# Designing a minibinder against Cas6

The starting design is a 67-residue minibinder aimed at the CRISPR-associated endonuclease Cas6 from Methanosarcinaceae. All structures here are computed, so every effect on binding is a prediction and not a measurement.

Target sequence: MLVDIVIIKLFTVPHFRGNAAQLRGYIATKFNEYELLHQHRADKVLYTYPRVQYKVIENIPMLVAIEEGVNVLQDIYGELNEIKTMNNTYKITSKQIIAEKREFGLAREQNRYEFVTPWFGLNQTNFKNKYLKVSDEERASILRKTITGNLLALSKSLGYYVSEEVKCNTYLRAMPTRFKGETIVTFKGHFNTNFVIPDYQGLGKSVSRGFGTVKLCNL

Starting design: MKKEEYKVILTLGPEFLKYSKEFQKEIFKAVVDAAKDNNIKRKGGKPSEPEIIKVGDRKFIVKIVFY

The binder's first strand lies alongside a target strand, with binder Tyr6, Val8, Leu10 and Leu12 making backbone hydrogen bonds to target Lys101, Ala99, Ile97 and Lys95, respectively. Its first helix rests near target Thr93. Its second helix sets Phe28 among target Val6, Ile8, Leu73, Gln74, Tyr77 and Ile97, a largely hydrophobic patch. Near the binder's N-terminus, Glu5 forms a salt bridge with target Arg102.

Each design mutates the best binder so far, called the parent sequence, and is compared with it.

1. In the K7N/L12T/K36Y design, the predicted interaction with the target is weakened. In the parent sequence, Lys7 lies against target Ile98 and Glu100, Leu12 against target Tyr77, and Lys36 against target Asp4. The variant cannot be placed reliably, so its contacts are unknown. Shorter side chains on the strand may cover the target less well, but the three mutations cannot be separated.

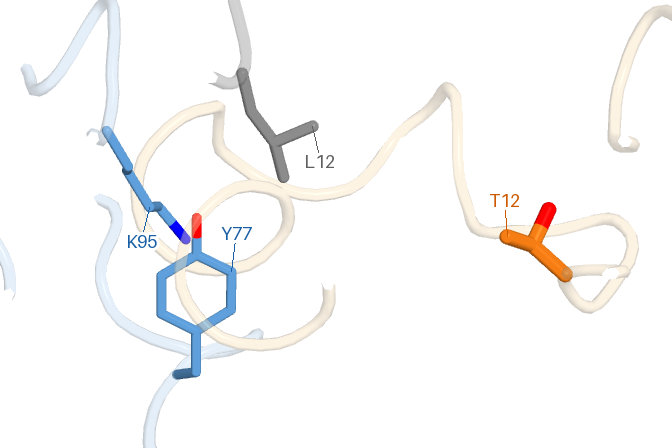
L12T is overlaid on the parent pose beside target Tyr77 and Lys95, with the old side chain gray, the new one orange and target residues blue. Dashes in these pictures mark polar contacts in a single prediction; some don't hold up in repeat predictions, and the text doesn't count them.

2. Introducing L17R/F28I lowers the binder's predicted affinity. Leu17, in its first helix, normally touches target Thr93, Ser94 and Lys95, while Phe28 occupies the hydrophobic patch. No dependable complex emerges. Isoleucine is also nonpolar but may lack the ring's reach, and the new charge at position 17 could contribute.

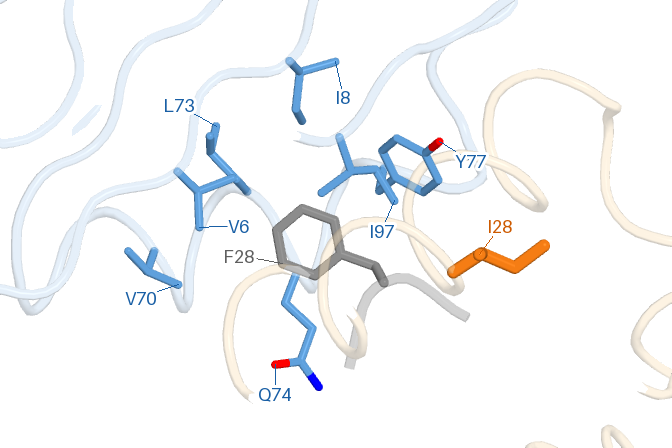
F28I is overlaid on the parent pose among target Val6, Ile8, Leu73, Tyr77 and Ile97.

3. The T11L/F28H design is expected to bind less tightly than the parent sequence. Leucine lacks the hydroxyl with which binder Thr11 can hydrogen-bond to target Gln96, and histidine offers the hydrophobic patch a smaller, more polar ring. Either could explain the loss, though the variant's position is too uncertain to tell. The starting design remains the parent sequence.

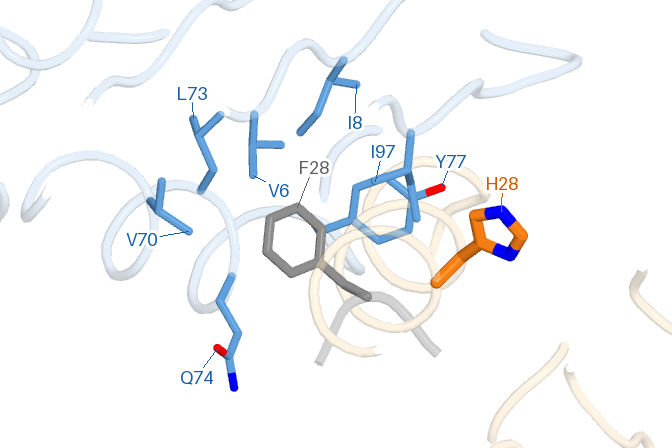
F28H is overlaid on the parent pose near target Val6, Leu73, Tyr77 and Ile97.

4. For Y6H/L12M, predicted binding is up. Binder Met12 keeps leucine's contact with target Tyr77 and its backbone's hydrogen bonds to target Ser94 and Lys95. Binder His6 only grazes the target, giving up tyrosine's packing and backbone bond with target Lys101. Flexible methionine may fit more comfortably, but the contacts do not explain the gain. Both mutations are carried forward.

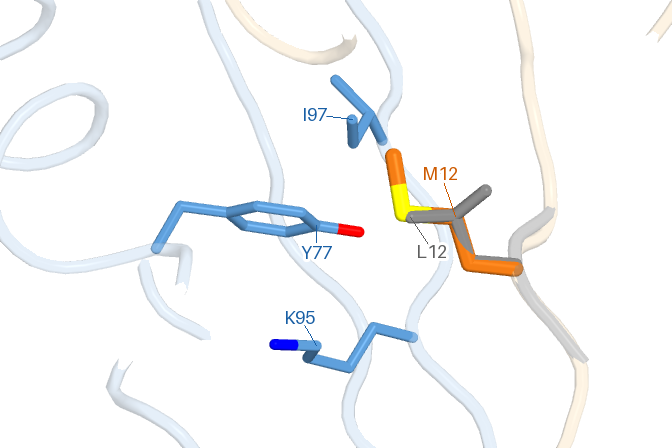
L12M is shown with target Tyr77, Lys95 and Ile97.

5. In the E5F/K36N design, the modeled interaction is strengthened. Binder Glu5 only brushes target Arg102 in the current parent sequence, whereas Phe5 settles against target Leu2. On the second helix, position 36 shifts from target Asp4 to Lys101. Trading a little-used charge for a hydrophobic contact plausibly helps, although asparagine may share the credit. Both mutations join the parent sequence.

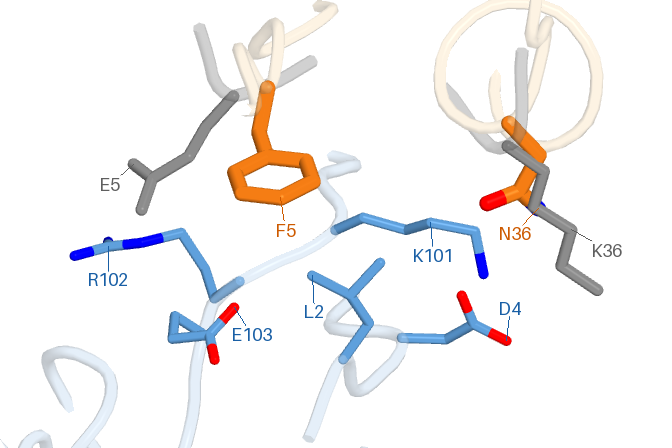
E5F/K36N is shown with target Leu2, Asp4, Lys101 and Arg102.

6. Introducing E4D/H6Y leaves predicted affinity about the same. Neither acid at binder position 4 holds a lasting contact, and Tyr6, like histidine, only skims target Ala99 through Lys101. Binder Asn36 loses its contact with target Lys101 at no clear net cost. Positions 4 and 6 seem tolerant of these swaps, and the parent sequence stays.

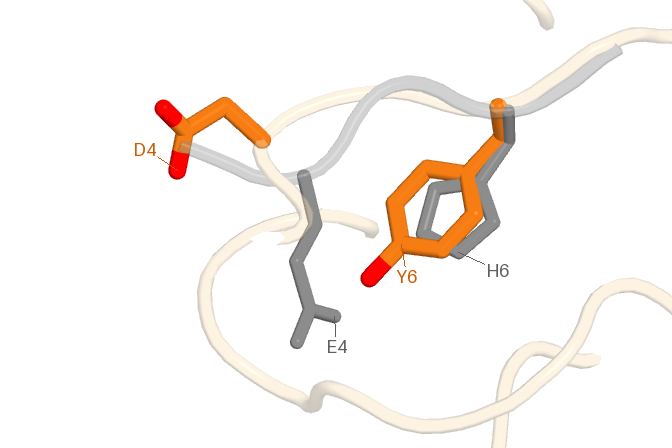
E4D/H6Y is shown with no target residue near enough to draw.

7. The F5L/K29L design is predicted to bind less tightly than the parent sequence. Binder Leu5 loses the contact that phenylalanine makes with target Leu2, while Leu29 still meets target Gln74. Binder His6 regains a backbone bond to target Lys101, but this does not compensate. The likeliest reading is that reaching Leu2 from this loop takes a larger side chain than leucine.

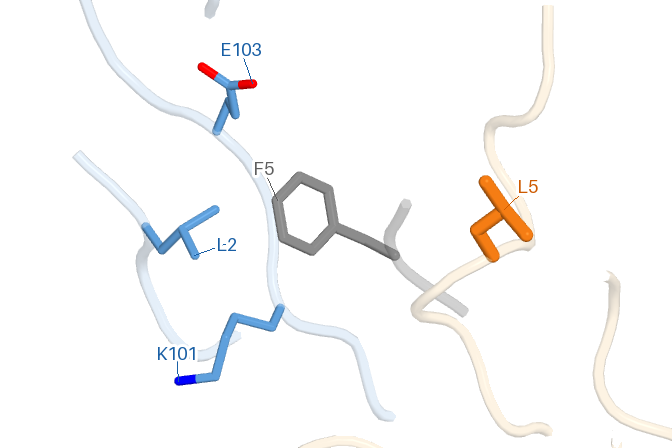
F5L is shown with target Leu2, Lys101 and Glu103.

8. For F5E/I9R, computed binding is down. Binder Glu5 gives up target Leu2 for a salt bridge with Arg102, but also approaches the like charges of target Glu100 and Asp199. Binder Arg9 keeps target Gln96 but loses isoleucine's hydrophobic contact with Ile98, and binder Asn36 leaves target Lys101. Lost packing and repulsion may together outweigh the salt bridge.

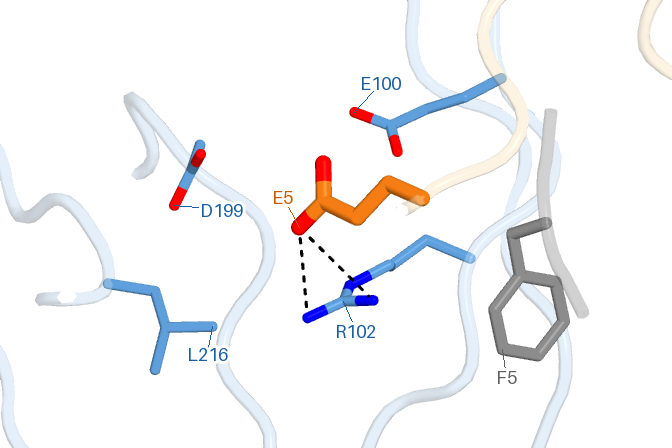
F5E is shown near target Glu100, Arg102 and Asp199, with the old binder overlaid on the new pose.

9. In the M12Y/K25H/K29N design, the predicted interaction is greatly weakened. In the parent sequence, Met12, Lys25 and Lys29 rest on Tyr77, Asp75 and Gln74 of the target helix, respectively. The variant has no trustworthy placement. A rigid tyrosine might crowd position 12, and the shorter replacements for lysine might cover that helix poorly.

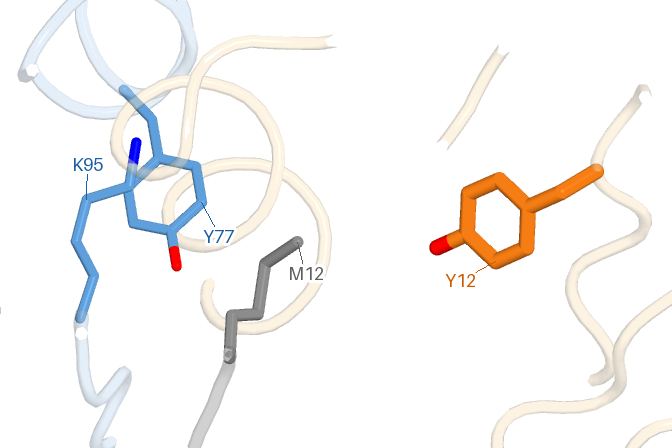
M12Y is overlaid on the parent pose beside target Tyr77 and Lys95.

10. Introducing K21N/F28I/V32L sharply lowers predicted affinity. All three sit on the contact face of the binder's second helix, where Lys21 meets target Gly78 and Glu79, Phe28 fills the hydrophobic patch, and Val32 touches target Val70. The new contacts are unresolved. Losing the ring is again a suspect, although extra bulk at position 32 or a shorter residue at 21 may also spoil the fit.

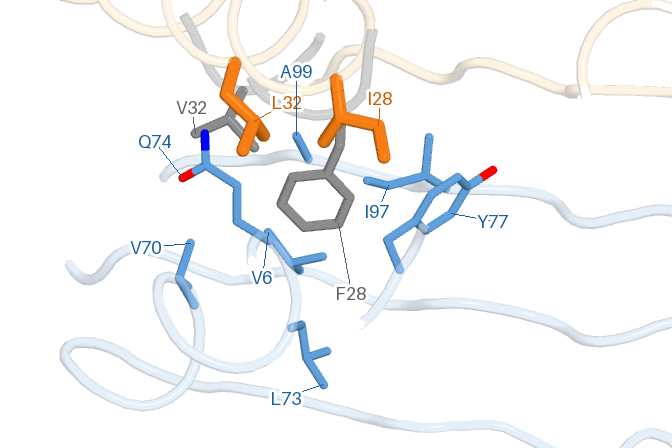
F28I/V32L is shown with target Val6, Val70, Leu73, Tyr77 and Ile97.

11. The V32S/A35Q design is expected to bind far less tightly than the parent sequence. Binder Val32 and Ala35 make compact nonpolar contacts with target Val70 and Ala99, and no convincing arrangement is found once they are replaced. This end of the helix probably has little tolerance for polar groups, or little room for glutamine.

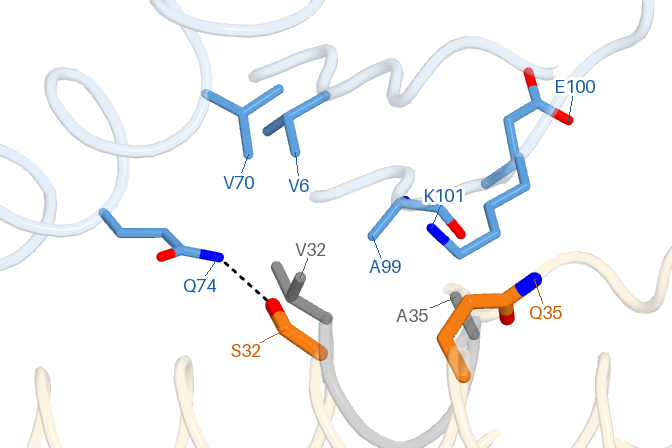
V32S/A35Q is shown with target Val6, Val70, Ala99 and Glu100.

12. For G13S/F28I, predicted binding is down steeply. Binder Gly13, in the loop after the first strand, lies just within reach of target Thr93 and Ser94. The variant's binding mode is uncertain. Isoleucine may again underfill the patch around binder position 28, while serine may hinder a backbone turn that glycine makes easily.

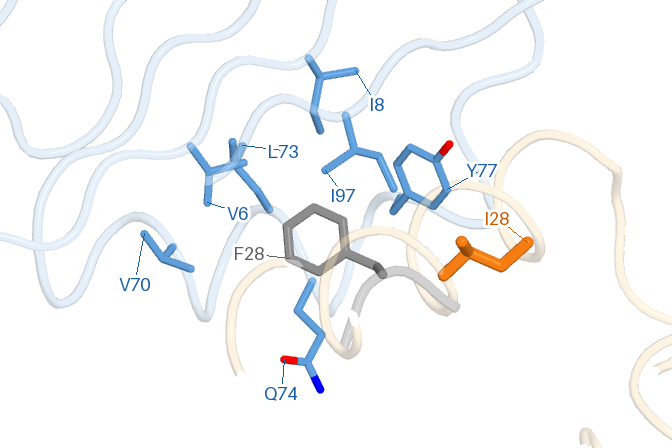
F28I is overlaid on the parent pose with target Ile8, Val70, Leu73, Tyr77 and Ile97.

13. In the K7A/G13N/K25Q design, the modeled interaction is much weaker. Binder Ala7 still touches target Glu100 but no longer reaches Ile98, and binder Gln25 meets target Gln74 instead of Asp75. Binder Asn13 remains as marginal a contact as glycine. Removing two positive charges beside target acids may be costly, as may restricting the loop at position 13.

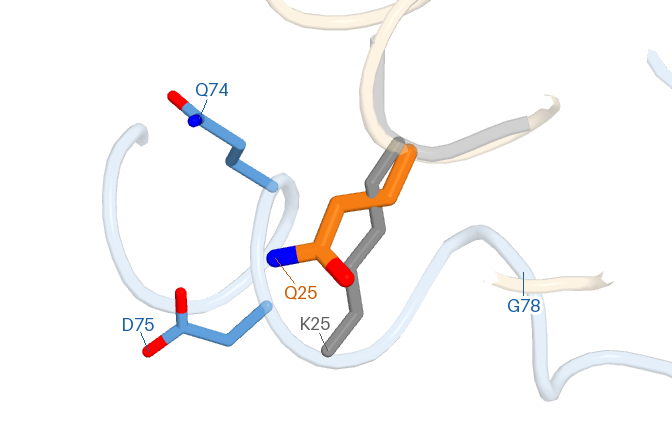
K25Q is shown with target Gln74, Asp75 and Gly78.

14. Introducing G13T/K29Q greatly lowers computed affinity. In the parent sequence, Lys29 leans on target Gln74; whether glutamine does so is unknown, because the complex is poorly defined. Serine, asparagine and threonine at binder position 13 have each accompanied a large loss. That suggests glycine matters for backbone shape, though it is never changed alone.

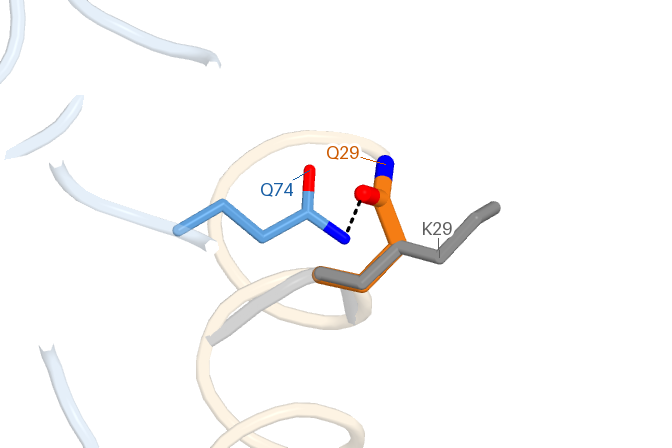
K29Q is shown beside target Gln74.

15. The K7R/V8L/K41S design is predicted to bind about as well as the parent sequence. Binder Arg7 keeps the packing on target Ile98 and Glu100 and adds a salt bridge to the latter. Binder Leu8 preserves the backbone bond to target Ala99, and Ser41 loses only a glancing contact with target Leu2. The conservative strand mutations appear tolerated, but the added salt bridge brings no net gain and nothing is carried forward.

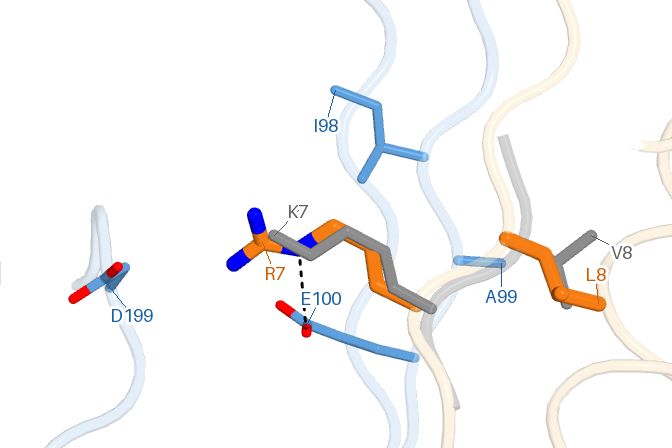
K7R/V8L is shown with target Ile98, Ala99, Glu100 and Asp199.

16. For L17F/K21R/V32A, predicted binding is far down. In the parent sequence, Leu17 contacts target Thr93 and Lys95, Lys21 contacts target Gly78 and Glu79, and Val32 contacts target Val70. No reliable geometry shows what replaces these. Alanine may leave a gap, or the bulkier residues at 17 and 21 may displace the binder's helices.

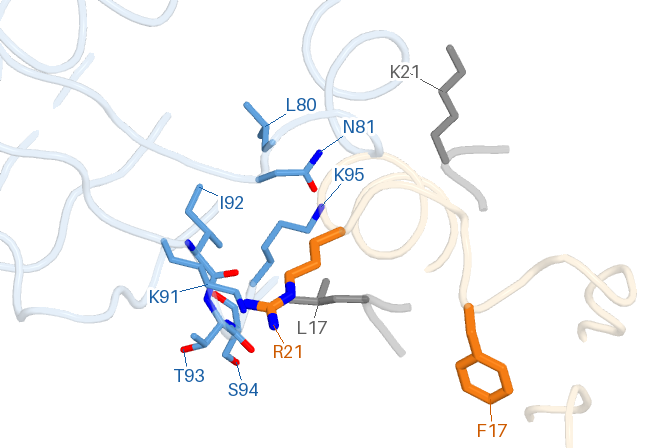
L17F/K21R is overlaid on the parent pose near target Leu80, Asn81, Thr93 and Lys95.

17. In the M1E/K3F/F5E design, the predicted interaction is greatly strengthened. Binder position 1 makes no steady contact before or after, but Phe3, unlike the lysine it replaces, nestles against target Leu2 and Lys101. Binder Glu5 leaves Leu2, forming a salt bridge with target Arg102 and a hydrogen bond to the backbone of Glu103. Elsewhere, binder Lys7 pairs with target Asp199 and binder Phe16 gains target Ile92 and Thr93, while binder Leu17 and Val32 lose their packing. F5E also appears in design 8, which leaves Leu2 without a ring. Here the loop probably benefits from holding the hydrophobic and charged contacts together, though no mutation is isolated. All three are kept.

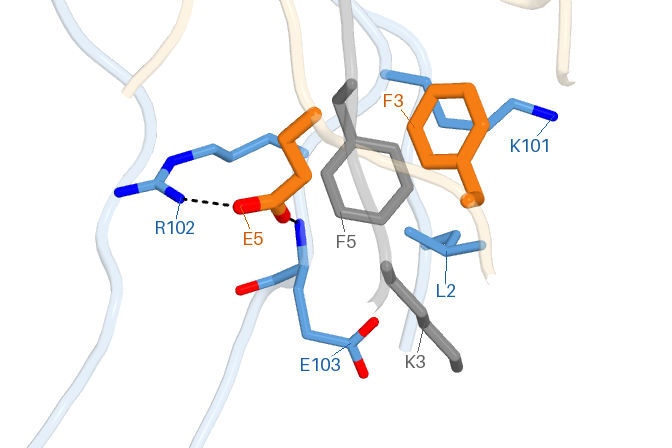
K3F/F5E is shown with target Leu2, Lys101, Arg102 and Glu103.

Design 17 is the best overall, with a confidently modeled interface and far better predicted binding than the start. Its net mutations are M1E/K3F/Y6H/L12M/K36N, since position 5 has returned to glutamate.

Final design: EKFEEHKVILTMGPEFLKYSKEFQKEIFKAVVDAANDNNIKRKGGKPSEPEIIKVGDRKFIVKIVFY

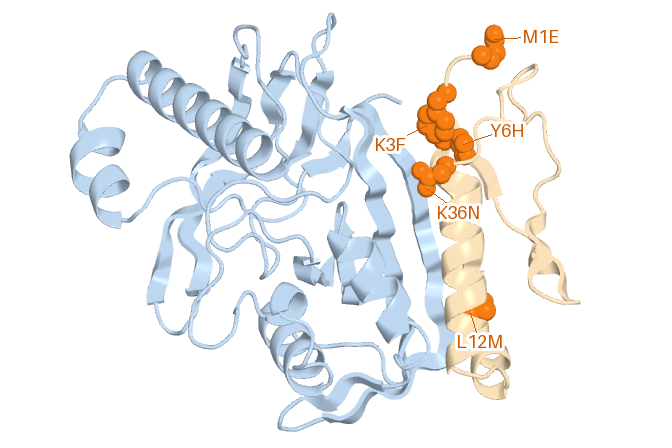
The final complex shows the target in pale blue and the binder in pale orange, with side chains that differ from the start as orange spheres.

The predictions favor a binder that pairs a strand with target Lys95 through Ala99 and lays a helix across the neighboring hydrophobic patch. Because the mutations come in groups, individual preferences are inferences. On the binder's strand, they point to a long positive residue at 7 near target Glu100 and Asp199, a hydrophobic residue at 9 against target Ile98, a hydrogen-bonding residue at 11 for target Gln96, and a flexible nonpolar residue at 12 against target Tyr77, followed by glycine at 13.

On the binder's second helix, they favor phenylalanine at 28, compact nonpolar residues such as Val32 and Ala35, and lysines at 21, 25 and 29 along the target helix. Asparagine suits position 36, where it ends up hydrogen-bonded to target Asp4 and Lys101. The N-terminal loop does best with an aromatic ring at 3 on target Leu2 and glutamate at 5 beside target Arg102. The predictions argue against shrinking Phe28 or making it polar, replacing Gly13, putting polar residues at 32 and 35, removing positive charges near target acids, and giving up hydrophobic packing to gain a salt bridge.